# A nanobody against a Sinorhizobium acyltransferase

The starting design is a 120-residue nanobody (VHH) modelled on an acyltransferase from Sinorhizobium, possibly one domain of the enzyme. Every structure and outcome here is computed, and none rests on a binding measurement.

Target sequence: MFEIFAKNKELIQVSGQKVIDNSSITVKGENSSVVIAGGGMYRGAKILIESDNSSVLIEEGVIFTGSIFLKGKGRNSVRIGRGSTFGNATIICSEGSSFSCGFDCMFAWAIEVRTTDSHGIFDLATGERVNAPENISIGNHVWVAAKATLAKGTTIGDGCVVGMNSFCNRDYGVENSIIVGNPARVARSGIRWERPLLG

Starting nanobody: DVQLVESGGGLVQPGGSLRLSCAASGDTRRIYVMGWYRQAPGKQRELVATIFSSGSIDYADSVKGRFTISRDNAKNTVYLQMNSLRPEDTAVYYCNAFTIGKTNRIDHYWGQGTLVTVSS

Numbering is sequential along each chain, with no antibody scheme. Residues are the nanobody's unless marked as the target's.

CDR3 lies across the target's strands, with Phe98, Ile100 and Ile106 covering target Val35 and Leu57, and Asn104, Arg105 and Asp107 meeting target Arg75 and Arg79. Tyr32 of CDR1 also touches target Leu57. CDR2 reaches target Gln13, Ser15, Ala37 and Glu60, while framework Arg45 forms a salt bridge with target Glu10. Each mutant is made from, and compared with, the best design so far, called the baseline.

## Mutant 1

Phe98 to Ile and Arg105 to Leu, both in CDR3, give a predicted gain. Ile98 keeps the contact with target Val35. Arg105 hydrogen-bonded to the backbone of target Arg75 but put two positive charges close together. Neutral Leu105 rests against target Ser54, Arg75 and Ser77, and His108 gains a hydrogen bond to target Ser33. Relief of repulsion is plausible, though this mutant cannot separate the two mutations. Both enter the baseline.

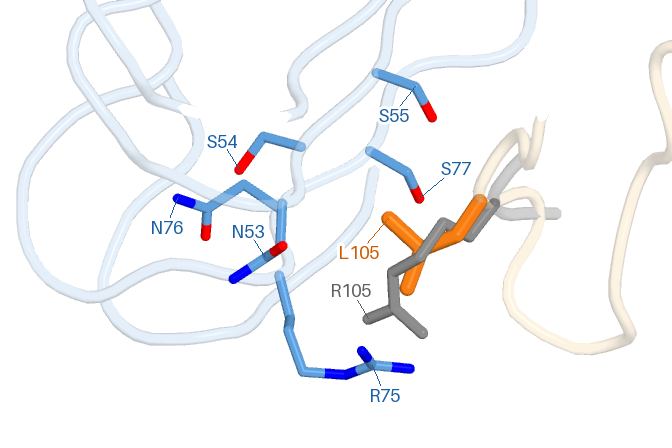
Arg105 to Leu near target Ser54, Arg75 and Ser77, with the old side chain gray, the new one orange and target residues blue. Each close-up shows one of several predicted models, with close polar atoms joined by dashes; the text goes by what most predictions agree on, which may be fewer bonds.

## Mutant 2

Leu105 to Met with Ile106 to Phe ranks far lower. Ile106 lay against target Ser33, Val35, Ser55 and Leu57, and the mutant has no reliable binding pose. A ring may be too bulky there, but Met105 could share the blame.

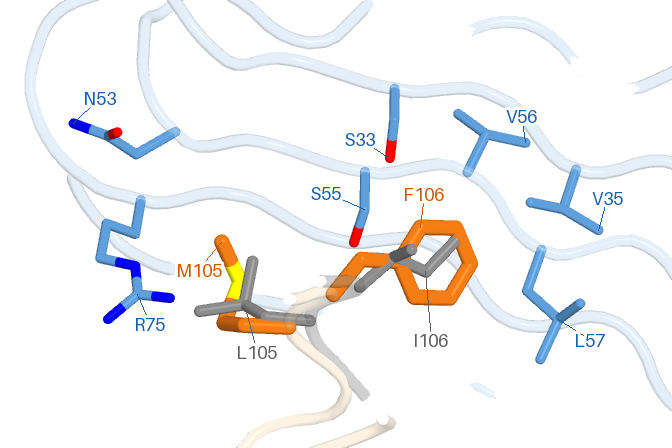
Ile106 to Phe and Leu105 to Met, with target Val35, Ser55, Leu57 and Arg75.

## Mutant 3

Tyr32 to Met with Ile106 to Thr brings a large predicted loss. Both original residues touched target Leu57, and the mutant's placement is uncertain. Losing a ring and introducing a small polar residue may leave this hydrophobic patch poorly covered.

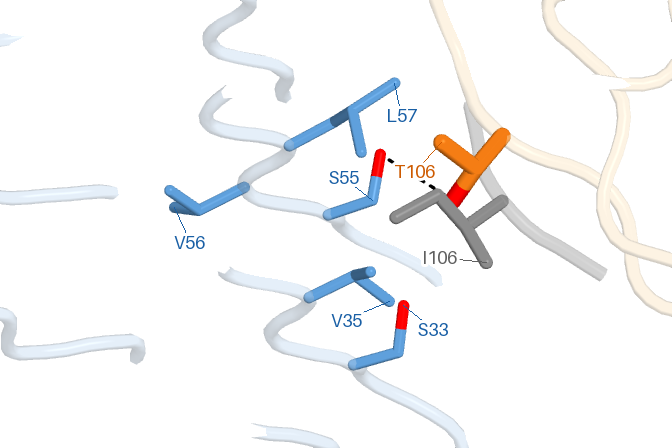
Ile106 to Thr beside target Ser33, Val35, Ser55 and Leu57.

## Mutant 4

Tyr32 to Asp alone is predicted to be severely damaging. No dependable pose emerges. A short, charged side chain is probably a poor substitute for the ring that covered target Leu57.

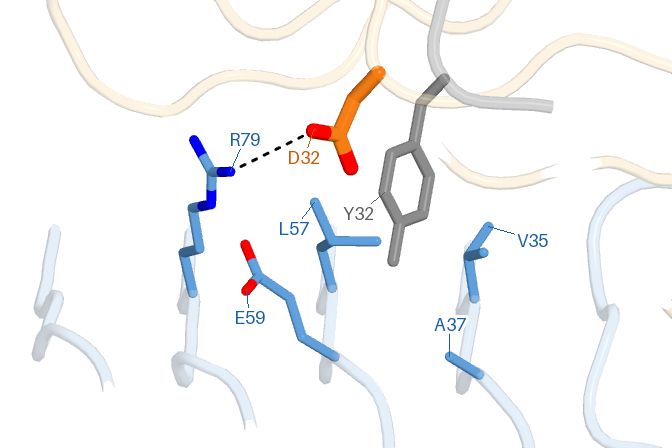
Tyr32 to Asp, with target Val35, Ala37, Leu57 and Glu59.

## Mutant 5

Thr103 to Leu, in CDR3, is predicted to be tolerated, ranking about level. Either residue hydrogen-bonds to target Ser77 through its backbone, which may explain the indifference. Ile100 loses touch with target Arg79, and Leu105 with target Ser54, at no evident cost. The baseline keeps Thr103.

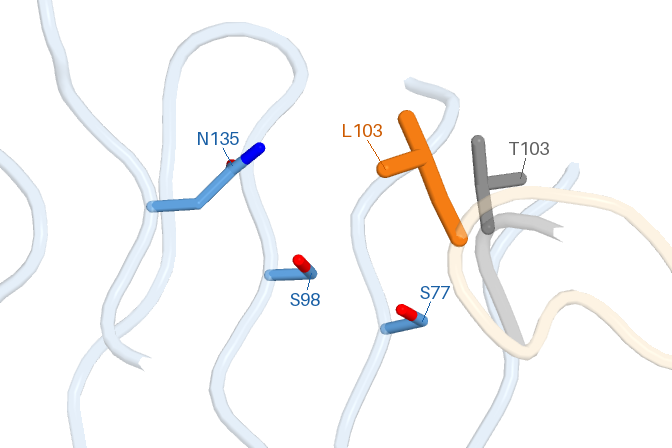
Thr103 to Leu near target Ser77, Ser98 and Asn135.

## Mutant 6

With Phe52 to Thr, in CDR2, predicted affinity is essentially unchanged. The ring's contacts with target Ser15 and Ala37 give way to a hydrogen bond with target Glu60. Tyr32 also bonds to that glutamate, and Asn96 to target Gln13. Polar contacts seem to offset the lost packing, and the baseline stands.

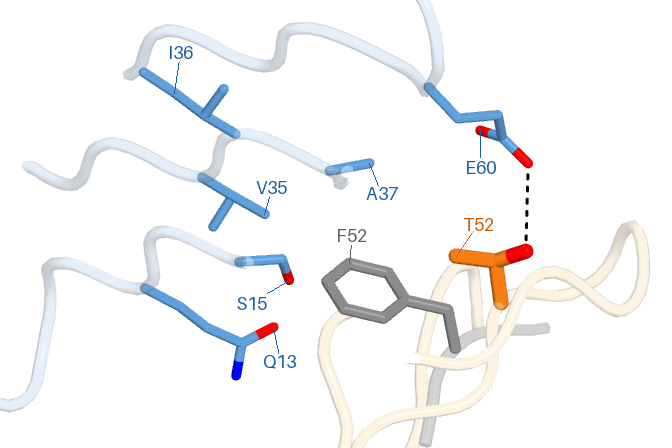
Phe52 to Thr among target Ser15, Ala37 and Glu60.

## Mutant 7

Phe52 to Tyr is predicted to be advantageous. The ring still sits against target Ser15 and Ala37, and the residue now hydrogen-bonds to that serine. Arg45 also packs against target Glu10. Adding a polar contact without giving up the ring likely explains the gain. Tyr52 is carried forward.

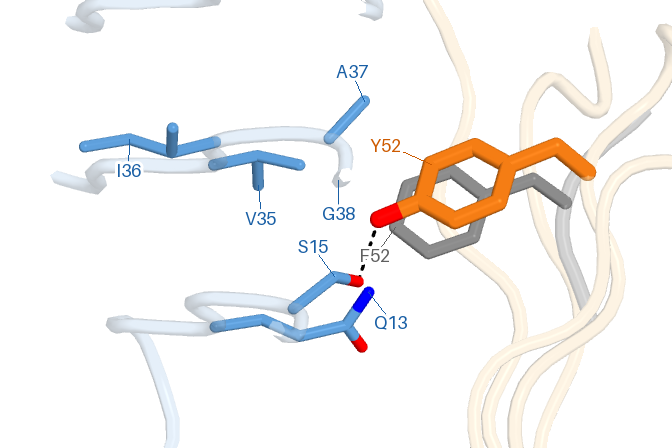
Phe52 to Tyr beside target Gln13, Ser15 and Ala37.

## Mutant 8

Ile106 to Leu ranks higher. Both isomers touch target Ser33, Val35, Ser55 and Leu57 and make a backbone hydrogen bond to that Ser55, so the contacts do not explain the difference. Moving the branch one carbon outward may improve the fit. Leu106 joins the baseline.

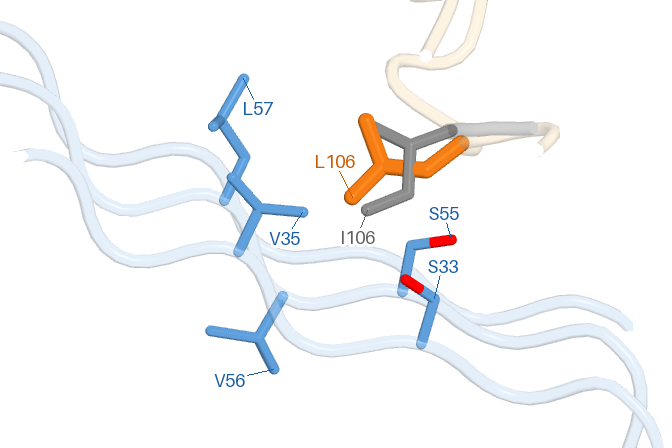
Ile106 to Leu against target Ser33, Val35, Ser55 and Leu57.

## Mutant 9

Predicted affinity falls with Leu105 to Arg, which restores the starting residue. Packing against target Ser54 and Arg75 is replaced by a close approach of like charges. Asn104 gains a backbone hydrogen bond to target Ser55 as Leu106 loses its own, and His108 bonds to the backbone of target Glu10. This isolated reversal suggests that Leu105 contributed to the gain in Mutant 1. The leucine stays.

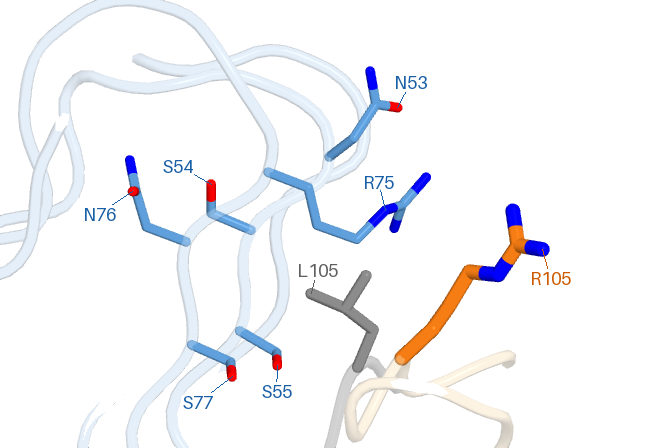
Leu105 to Arg near target Ser54, Arg75 and Ser77.

## Mutant 10

Asn104 to Gly with Leu106 to Phe produces a steep predicted loss, and the complex cannot be modelled with confidence. Glycine removes the side chain that met target Arg79, while phenylalanine may crowd target Val35 and Leu57. Either could be responsible.

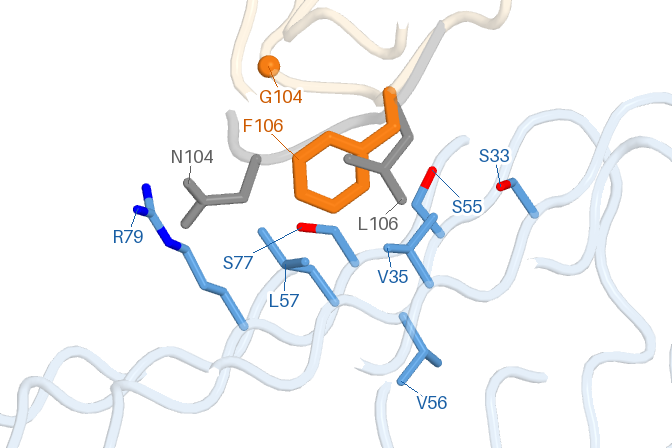
Leu106 to Phe and Asn104 to Gly, laid onto the baseline's pose near target Val35, Leu57 and Arg79.

## Mutant 11

Asn104 to Asp with Leu105 to Arg ranks lower. Asp104 forms a salt bridge with target Arg79, but Arg105 only grazes target Ser55. Leu106 loses target Leu57 and its backbone hydrogen bond, and Tyr52 no longer packs against target Ser15. The salt bridge does not rescue an arginine that was already unfavorable alone, and the aspartate's own effect remains unknown.

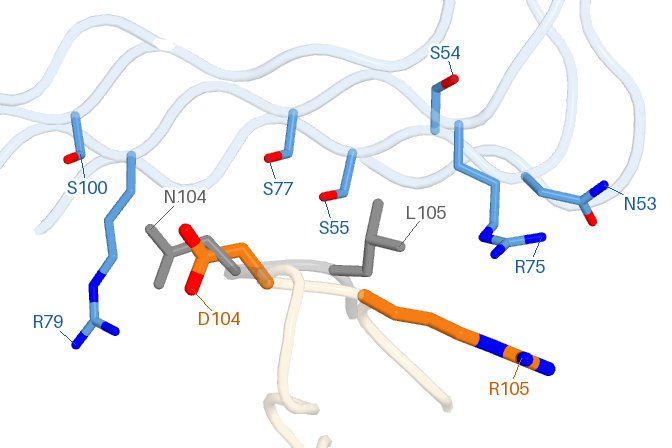
Asn104 to Asp and Leu105 to Arg, with target Ser55, Arg75 and Arg79.

## Mutant 12

Ile98 to Gly with Asn104 to Ser is predicted to be very damaging. Gly98 gives up target Gln13 and Val35, and Ser104 touches target Arg79 without the former hydrogen bond. Leu106 also loses its packing with target Ser33, Ser55 and Leu57, suggesting that these smaller residues together leave CDR3 poorly seated.

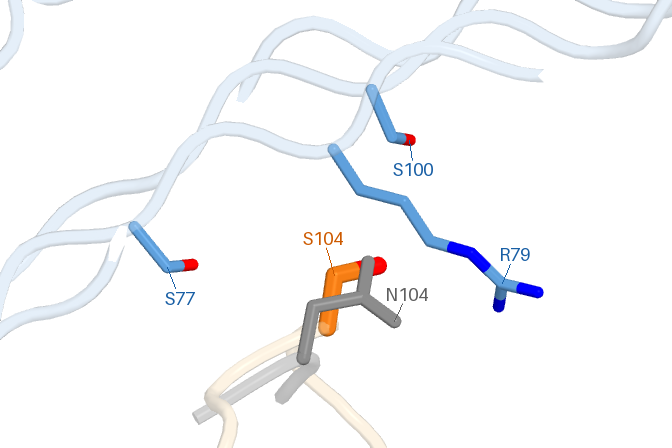
Asn104 to Ser near target Ser77, Arg79 and Ser100.

## Mutant 13

Predicted affinity falls sharply with Tyr32 to Lys and His108 to Glu, and no trustworthy pose is found. Tyr32 covered target Leu57, while His108 of CDR3 touched target Leu11 and hydrogen-bonded to target Ser33. Both mutations put charge beside a leucine, and target Glu10 might repel Glu108, but their effects cannot be separated.

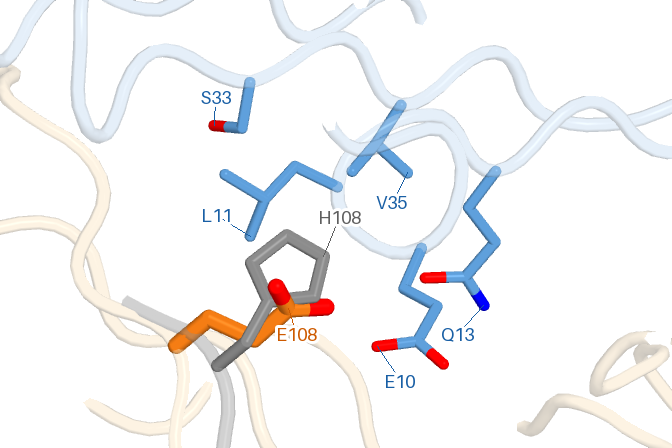
His108 to Glu near target Glu10, Leu11 and Ser33.

## Mutant 14

Ile98 to Leu ranks much lower. Leu98 retains target Val35 but loses target Gln13, and Tyr52 stops packing against target Ser15. These modest changes hardly account for so large a drop. Side-chain shape may matter here beyond hydrophobicity, and the swap that helped at position 106 does not transfer.

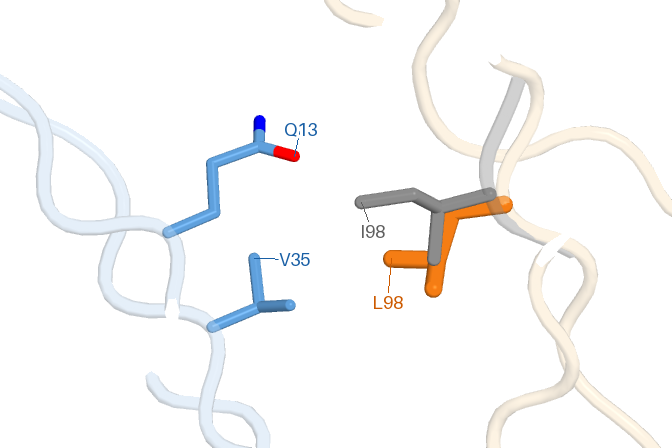
Ile98 to Leu beside target Gln13 and Val35.

## Mutant 15

Tyr52 to Asp gives a predicted loss. Where tyrosine met target Ser15 and Ala37, aspartate makes no lasting contact. The nanobody's Ser54 loses its hydrogen bond to target Glu60, and Ile98 loses target Gln13. Unlike neutral threonine, aspartate may be repelled by that glutamate, leaving nothing to compensate for the ring.

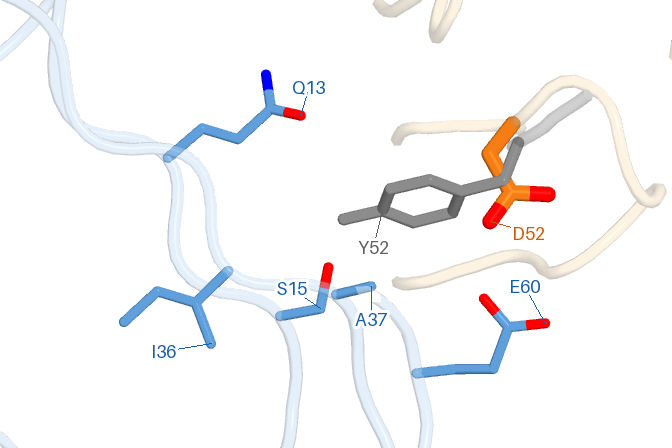
Tyr52 to Asp near target Ser15, Ala37 and Glu60.

## Mutant 16

Tyr52 to Leu with Asp58 to Ile, both in CDR2, ranks far below the baseline. Leu52 keeps only target Ala37, and Ile58 touches target Ser15 but lacks the aspartate's hydrogen bond to the backbone of target Gly16. Ile98 loses target Gln13 and Val35, although Asp107 gains a salt bridge with target Arg75. Removing both polar anchors may shift the nanobody, with neither mutation singled out.

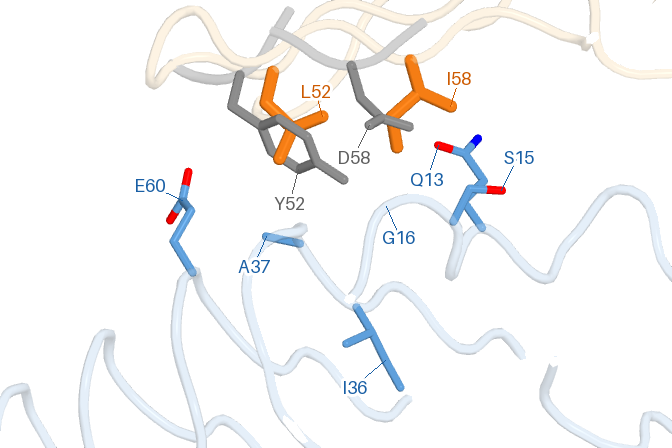
Tyr52 to Leu and Asp58 to Ile, with target Ser15, Gly16 and Ala37.

## Mutant 17

Leu106 to Trp causes a large predicted loss, with no credible binding pose. The indole is probably too big for the space leucine fills among target Ser33, Val35, Ser55 and Leu57, consistent with both mutants carrying Phe106.

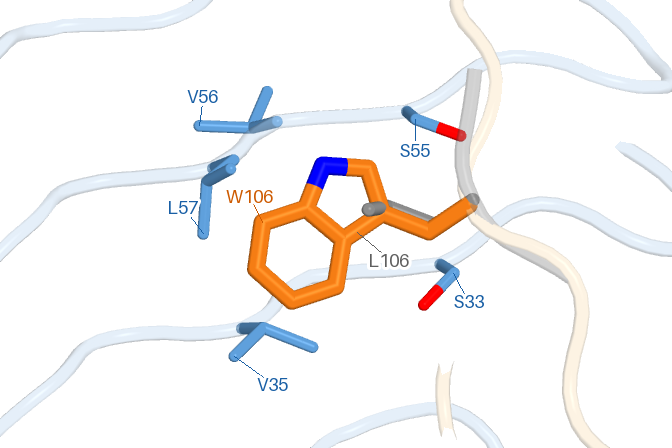
Leu106 to Trp, laid onto the baseline's pose beside target Ser33, Val35, Ser55 and Leu57.

## What the predictions favor

The best design is Mutant 8, carrying Phe52 to Tyr, Phe98 to Ile, Arg105 to Leu and Ile106 to Leu. It ranks far above the start, and its interface is predicted with confidence.

Final nanobody: DVQLVESGGGLVQPGGSLRLSCAASGDTRRIYVMGWYRQAPGKQRELVATIYSSGSIDYADSVKGRFTISRDNAKNTVYLQMNSLRPEDTAVYYCNAITIGKTNLLDHYWGQGTLVTVSS

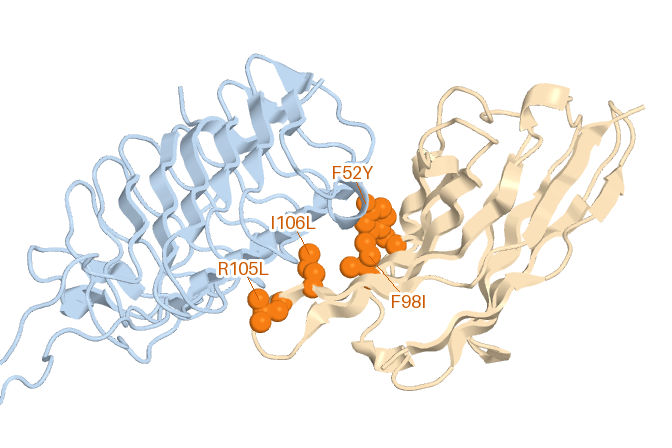
The final complex, with the target pale blue, the nanobody pale orange and side chains that differ from the start as orange spheres.

The predictions favor closely fitted hydrophobic cover over target Val35 and Leu57, with isoleucine at 98, leucine at 106 and tyrosine at 32. Beside target Arg75, position 105 does better with neutral leucine than with arginine. At 52, tyrosine offers both a ring for target Ala37 and a hydrogen bond to target Ser15.

Around this core, Asp58, Asn104 and His108 hydrogen-bond to target Gly16, Arg79 and Ser33, respectively. Keeping them is prudent, though each was changed only alongside another mutation. Position 103 binds through its backbone and accepts threonine or leucine.

The changes to avoid are a bulky ring at 106, leucine at 98, aspartate at 32 or 52, and arginine at 105.